The surface this binder covered on its target, a bacterial EthD domain-containing protein, was a mostly nonpolar patch of helices and short loops, rich in alanine, valine and proline and dotted with charged residues. The starting design, a 64-residue minibinder, met it with two helices and the loop between them.

Target sequence: MIKSIALLRRRADLSREAFVDYYERHHAPLILSLMPGIVDYRRNFAVFDGAFVNEGAAPFDFDVVTELWFADRAAYDAAIAVATAPDVAARIAADEENFLDRTGTRMFVVEERRSATAPAMPASCHP

Starting binder: MPSERERERLADNAEFLVDELRNKPDWEDAAIQVVVDYFRSVGVPDLADRLAKALAEARRRRAQ

Predicted structure:
Amino acid sequence: MIKSIALLRRRADLSREAFVDYYERHHAPLILSLMPGIVDYRRNFAVFDGAFVNEGAAPFDFDVVTELWFADRAAYDAAIAVATAPDVAARIAADEENFLDRTGTRMFVVEERRSATAPAMPASCHP
Amino acid sequence: MPSERERERLADNAEFLVDELRNKPDWEDAAIQVVVDYFRSVGVPDLADRLAKALAEARRRRAQ
Repeated sequence: MIKSIALLRRRADLSREAFVDYYERHHAPLILSLMPGIVDYRRNFAVFDGAFVNEGAAPFDFDVVTELWFADRAAYDAAIAVATAPDVAARIAADEENFLDRTGTRMFVVEERRSATAPAMPASCHP
Repeated sequence: MPSERERERLADNAEFLVDELRNKPDWEDAAIQVVVDYFRSVGVPDLADRLAKALAEARRRRAQ
């Protein structure tokens, strides 16, 4: 599994509701139509009410943590090959202008580490 | 093996790229080949063949 993270900032003139609506109804379907190899696409919209913020911490500078999951390197390379083609990149960028402050966009691949804290899955989960 | 819904999305991705190659035959060949190889690797060789054929046609048009 390869996972990428995007930290995305809502356009300042949009309410949270309008931002979520555009992402879910327009942008996410567009991304899925353009990029092959995505096996899971998660948009984690931040809920800042009641959030913990340590004294002296920088302000939040994103509104959503987006995850794109790929089965392997071949899937990831196929998705990136398409997404970085000039015409496709331009279409994605143009759609992002409808709901993102693109000056806040940061995207990166992660190396996930997991702790063994859950019980083992039952044997009935085998194929 | 991809689910029926996954196969449908891969077919949509292939159709998009075939149309792009028809309209803009000077796409980066290596980028398209990465997608062809990916389609074969995930068990949709019919989509890989369609895209490979479109790539070959686009390359021929550039040579004219």

All structures and effects on binding here were computed predictions, not measurements. Each round made one or more swaps in the parent, the best design so far, and swaps were carried forward only where stated.

## Round 1: K24R

K24R replaced a binder loop lysine that formed a salt bridge with target D87. The swap was flagged for a large predicted affinity loss. The variant could not be placed reliably on the target, and since arginine keeps the charge, the contacts offered no explanation.

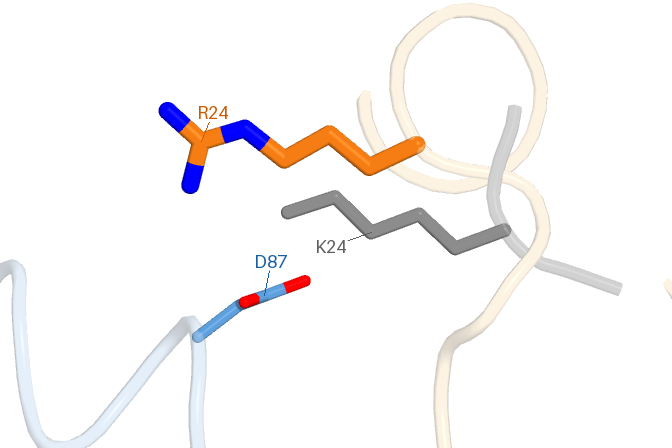
K24R beside target D87, with the old side chain gray, the new one orange and the target blue. Only one of the repeated predictions is pictured each time, with dashes for its possible hydrogen bonds; some don't hold up in repeat predictions, and the text doesn't count them.

## Round 2: R9K+L17F+V34S

Binder R9 had hydrogen-bonded to the backbone of target I38, L17 had touched target V82, and V34 had rested against target D77 and A78. The binder bearing R9K+L17F+V34S was predicted to stick far worse than the parent. No clear binding mode emerged. Polar serine may have suited the patch poorly, but no swap was isolated.

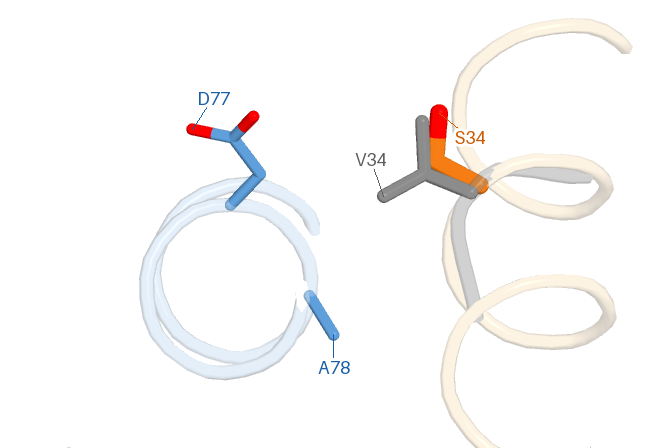
V34S overlaid on the parent's pose, near target D77 and A78.

## Round 3: N13V

Binder N13 had hydrogen-bonded to the target backbone at L32 and S33 and touched P36. For the N13V variant, binding was expected to be weaker than the parent's. Its placement was uncertain. Valine's side chain cannot make those bonds, which may have mattered in this parent.

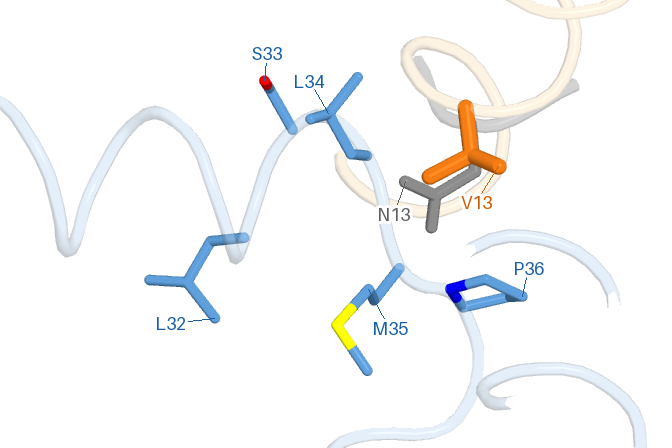
N13V beside target L32 through P36.

## Round 4: R9L+N13K+Y38F

R9L+N13K+Y38F changed both backbone-bonding residues and a tyrosine that covered target G37, A74, A75 and A78. The predicted consequence was greatly weakened binding. No dependable pose was found; lost hydrogen bonds were a plausible cause, though the swaps could not be separated.

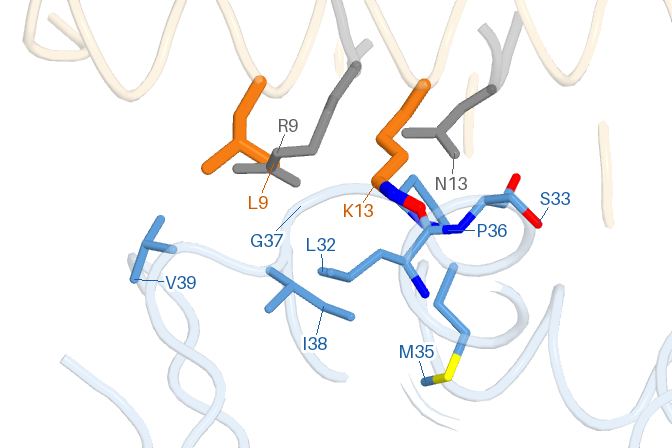
N13K and R9L near target L32, S33, P36 and I38.

## Round 5: N13L

N13L replaced the amide bonded to target L32 and S33 with a hydrocarbon of similar size. Judged against the parent, it conferred diminished predicted binding. The pose was unresolved, suggesting that bulk could not stand in for those bonds here.

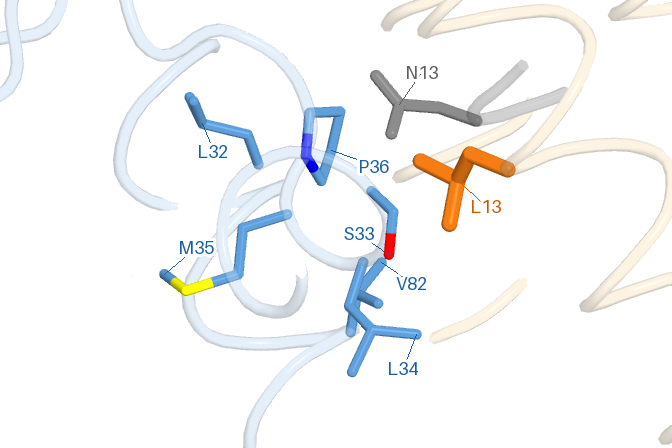
N13L near target L32 through P36 and V82.

## Round 6: F16S

F16S removed a binder ring that lay against target L34 and V88. It was flagged for a steep drop in predicted affinity. The binder found no settled position, probably because serine was too small and polar to cover that hydrophobic pair.

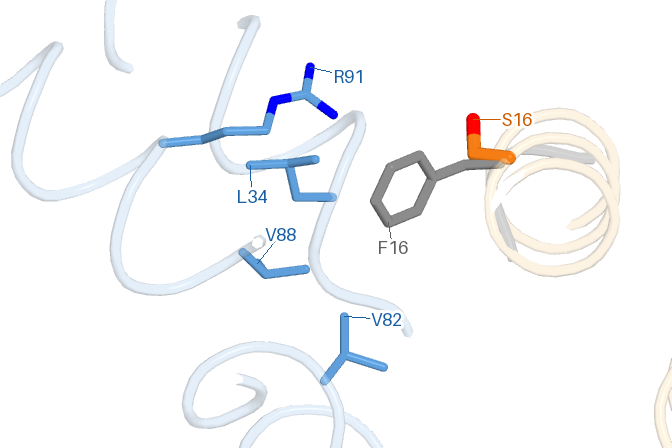
F16S overlaid on the parent's pose, near target L34 and V88.

## Round 7: W27F+V35Q+Y38R

Binder W27 had touched target A85 and V88, while V35 and Y38 shared target A78. The binder bearing W27F+V35Q+Y38R was predicted to stick much worse than the parent. Its pose was unclear. Polar groups facing alanines may have hurt, as may the smaller ring.

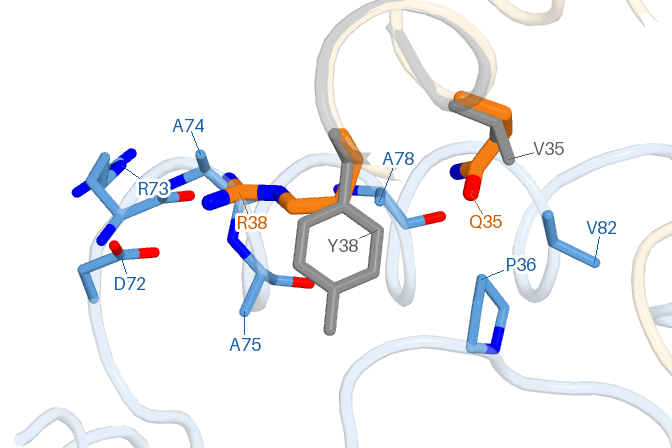
Y38R and V35Q overlaid on the parent's pose, near target A74, A75, A78 and V82.

## Round 8: R9K+N13M+W27K

R9K+N13M+W27K altered the two backbone-bonding residues and the tryptophan over target A85 and V88. For this variant, binding was expected to be weaker than the parent's. With no trustworthy pose, the loss could not be traced to any one swap.

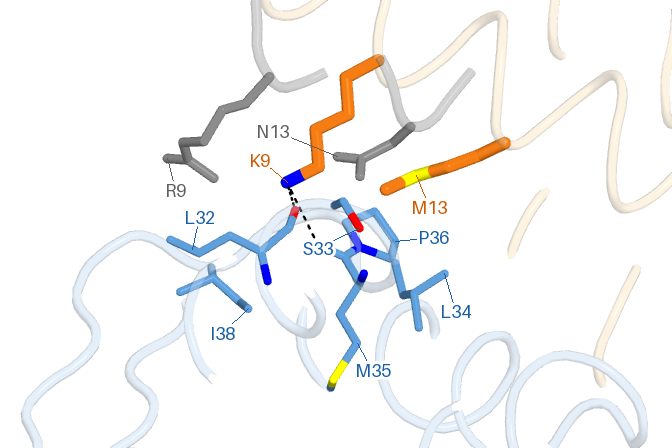
N13M and R9K near target L32, S33, P36 and I38.

## Round 9: F16M

F16M exchanged the ring against target L34 and V88 for a flexible, nonpolar chain. The predicted consequence was strengthened binding, and this variant became the parent.

M16 kept both contacts while the first helix's hydrogen bonds rearranged. Binder E6 gained one to the backbone of target G37, R9 switched from target I38 to L32 and also touched S33, and binder N13 lost its original bonds. Methionine's flexibility may have let the helix settle better while still covering the hydrophobic pair.

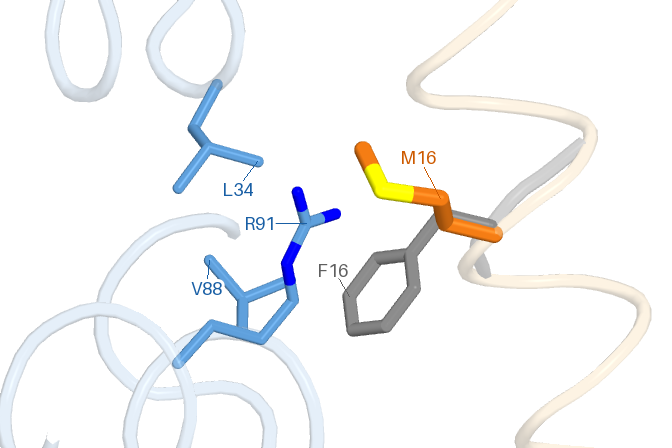
F16M near target L34, V88 and R91, with the old binder laid onto the new pose.

## Round 10: E6T+K24R+Y38W

Binder E6 had bonded to target G37, K24 had paired with target D87, and Y38 had covered target A74, A75 and A78. Judged against the parent, E6T+K24R+Y38W conferred sharply diminished predicted binding. No convincing complex formed. Tryptophan may have crowded the alanines, though either other swap could have contributed.

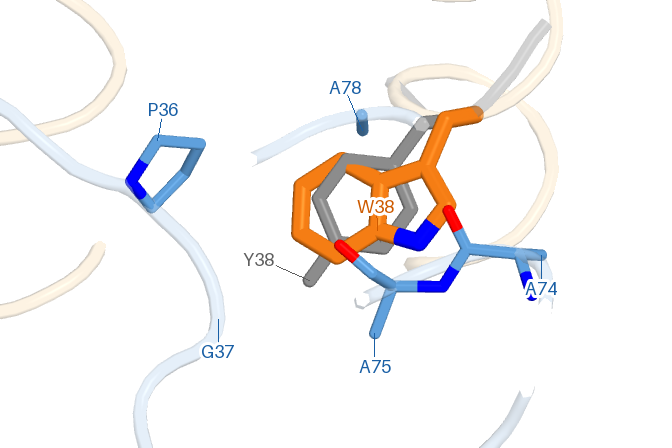
Y38W overlaid on the parent's pose, near target A74, A75 and A78.

## Round 11: V35A

V35A trimmed a valine on the binder's second helix that now leaned on target V82. It was flagged for a large predicted affinity loss. The pose became unreliable, presumably because alanine was too short to maintain that hydrophobic contact.

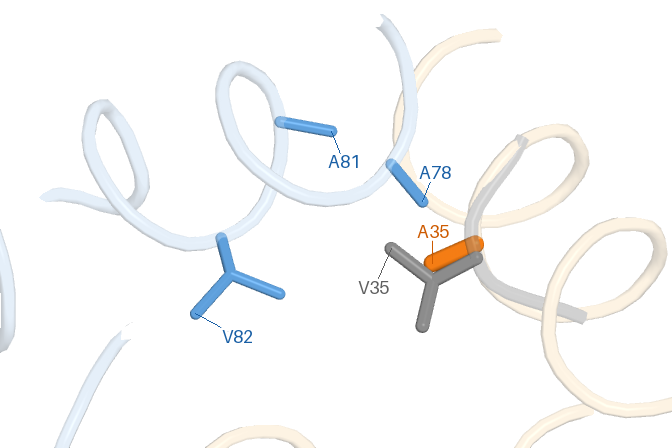
V35A overlaid on the parent's pose, near target A78, A81 and V82.

## Round 12: E20P

Binder E20 had lain against target A85, P86 and D87, despite sharing the aspartate's charge. The binder bearing E20P was predicted to stick worse than the parent. P20 only grazed target D87, and binder K24 lost its salt bridge. Proline probably lacked reach and may have strained the helix.

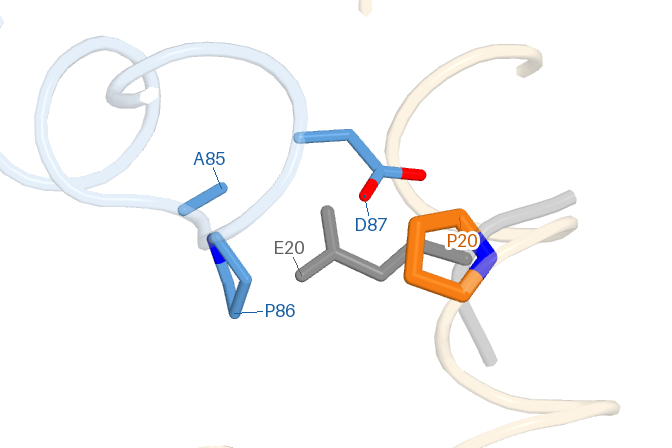
E20P beside target A85, P86 and D87.

## Round 13: E6Q+E20L+K24D

E6Q+E20L+K24D changed the glutamate bonded to target G37 and two residues next to target D87. For this variant, binding was expected to be far weaker than the parent's. Its placement was doubtful. Trading a salt bridge for charge repulsion was one possible cause among several.

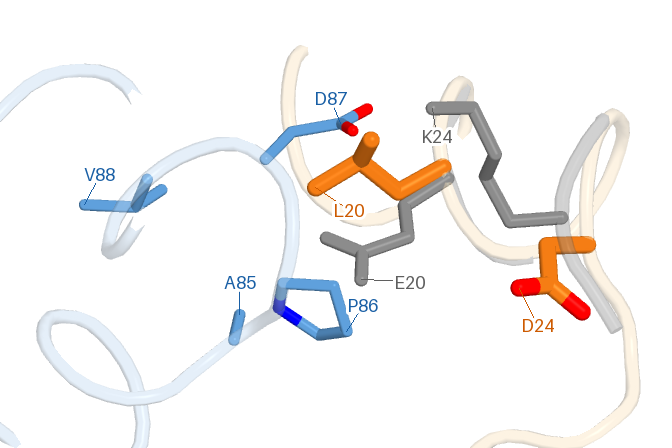
E20L and K24D overlaid on the parent's pose, near target A85 through V88.

## Round 14: R9N

R9N shortened the binder arginine that touched target L32 and S33 and bonded to the L32 backbone. The predicted consequence was severely weakened binding. No clear pose remained; asparagine likely could not span the same distance.

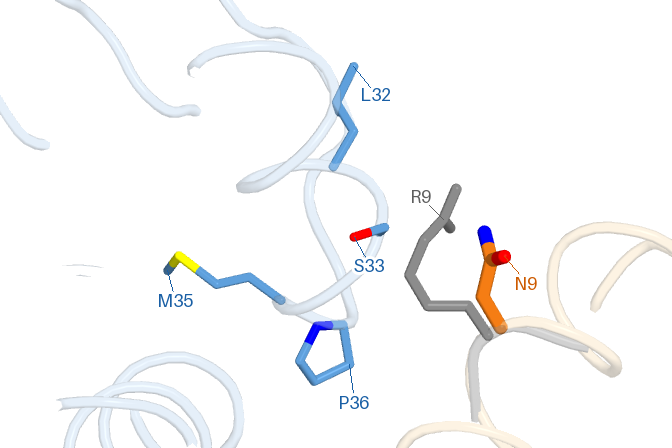
R9N overlaid on the parent's pose, near target L32 and S33.

## Round 15: E28D

E28D shortened a binder loop residue with no lasting target contact. Judged against the parent, it conferred improved predicted binding and was carried forward with F16M. D28 made no lasting contact either, but binder K24 now touched target P86, so the swap may have acted by reshaping the loop.

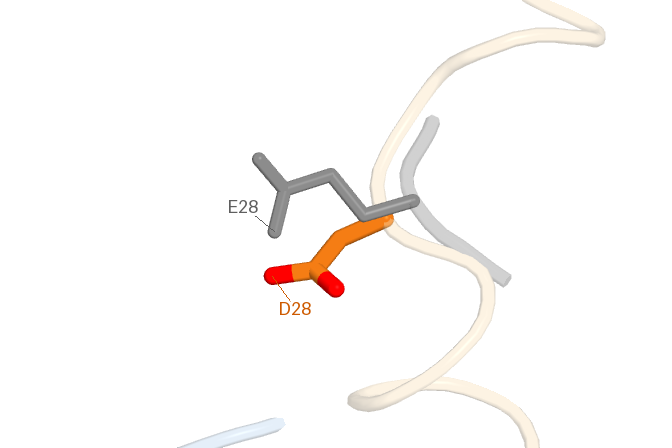
E28D, with no target residue close enough to draw.

## Round 16: K24L

K24L removed the charge from the binder residue resting on target P86. It was flagged as leaving predicted affinity about unchanged, and was not kept. L24 still touched that proline, and binder A31 gained contact with target A81. Nonpolar packing apparently sufficed in this parent.

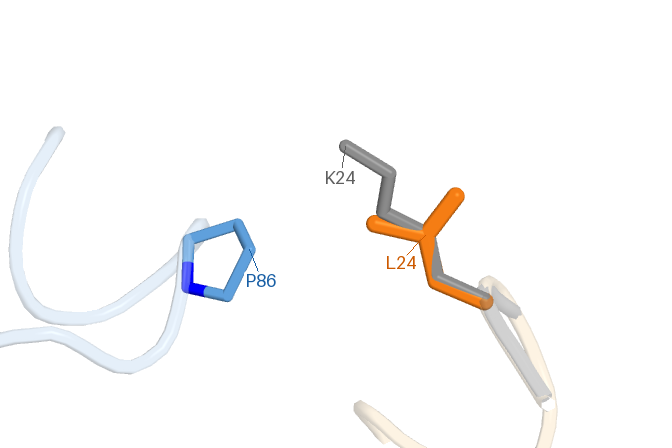
K24L beside target P86.

## Round 17: E20R

Binder E20, still against target A85 through D87, now also hydrogen-bonded to the D87 backbone. The binder bearing E20R was predicted to stick far worse than the parent. It had no reliable pose. Although opposite in charge to the aspartate, arginine probably could not replace glutamate as a hydrogen-bond acceptor.

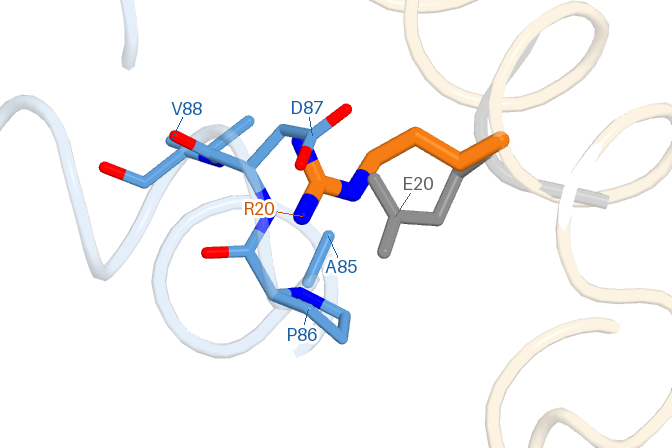
E20R overlaid on the parent's pose, near target A85 through V88.

## Round 18: E20H+N23H+A31V

E20H+N23H+A31V changed that same glutamate, along with binder N23 and A31, which only brushed target D87 and A81 respectively. For this variant, binding was expected to be much weaker than the parent's. The pose was undetermined. Losing E20 was a likely cause, though not isolated here.

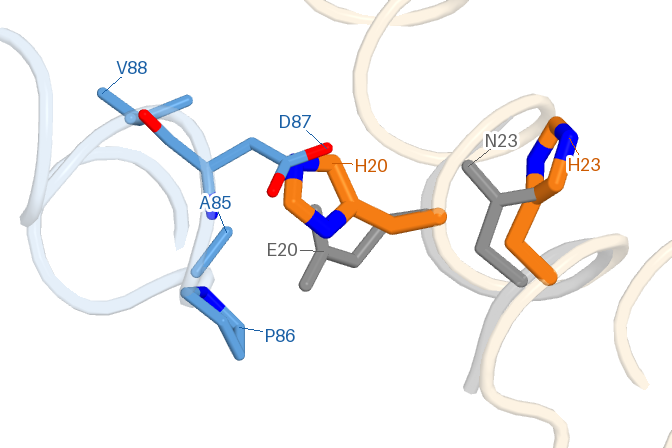
E20H and N23H overlaid on the parent's pose, near target A85 through V88.

## Round 19: N13V+K24R+D29E

In this parent, binder N13 bonded to the backbone of target L34 and touched P36 and V82. Binder K24 rested on target P86, and binder D29 had no persistent contact. The predicted consequence of N13V+K24R+D29E was strengthened binding, and all three swaps were kept.

V13 held on to target V82, while R24 kept target P86 and formed a salt bridge with D87. Binder E20 gained a bond to the backbone of target V88, and A31 met target A81. Binder E6 lost its hydrogen bond and R9 its packing.

N13V and K24R had each lowered predicted binding in the starting design. The earlier rearrangements, their pairing or D29E may have changed what these positions tolerated; no single swap could be credited.

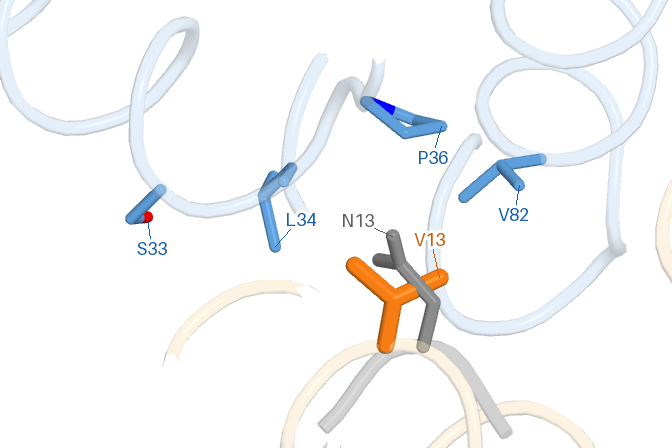
N13V near target S33, L34, P36 and V82.

## What the predictions favored

The best design carried N13V+F16M+K24R+E28D+D29E. It had a confidently modelled interface and was predicted to bind far better than the start.

Final binder: MPSERERERLADVAEMLVDELRNRPDWDEAAIQVVVDYFRSVGVPDLADRLAKALAEARRRRAQ

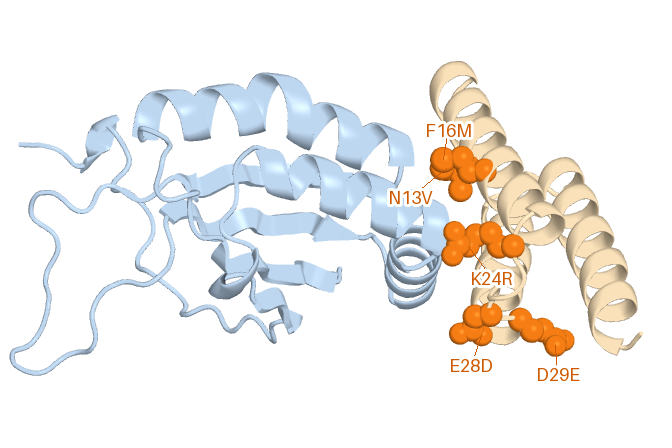
The final complex, with the target pale blue, the binder pale orange and the changed side chains as orange spheres.

The predictions favored nonpolar packing flanked by hydrogen bonds to the target's backbone. In the binder, that meant flexible methionine at position 16 against target L34 and V88, and valine at 35 against target V82. Binder V34 and Y38 covered the target's alanine-rich helix, though neither was swapped alone. On the flanks, the predictions preferred a long arginine at 9, reaching the backbone of target L32, and glutamate at 20, bonding to the backbone of target D87 and V88.

Binder positions 13 and 24 depended on context, with valine and arginine favored only in a later combination, while aspartate at 28 seemed to help indirectly. The swaps to avoid were those that put short side chains at 9, 16 or 35, or replaced E20, even with a residue whose charge looked a better match.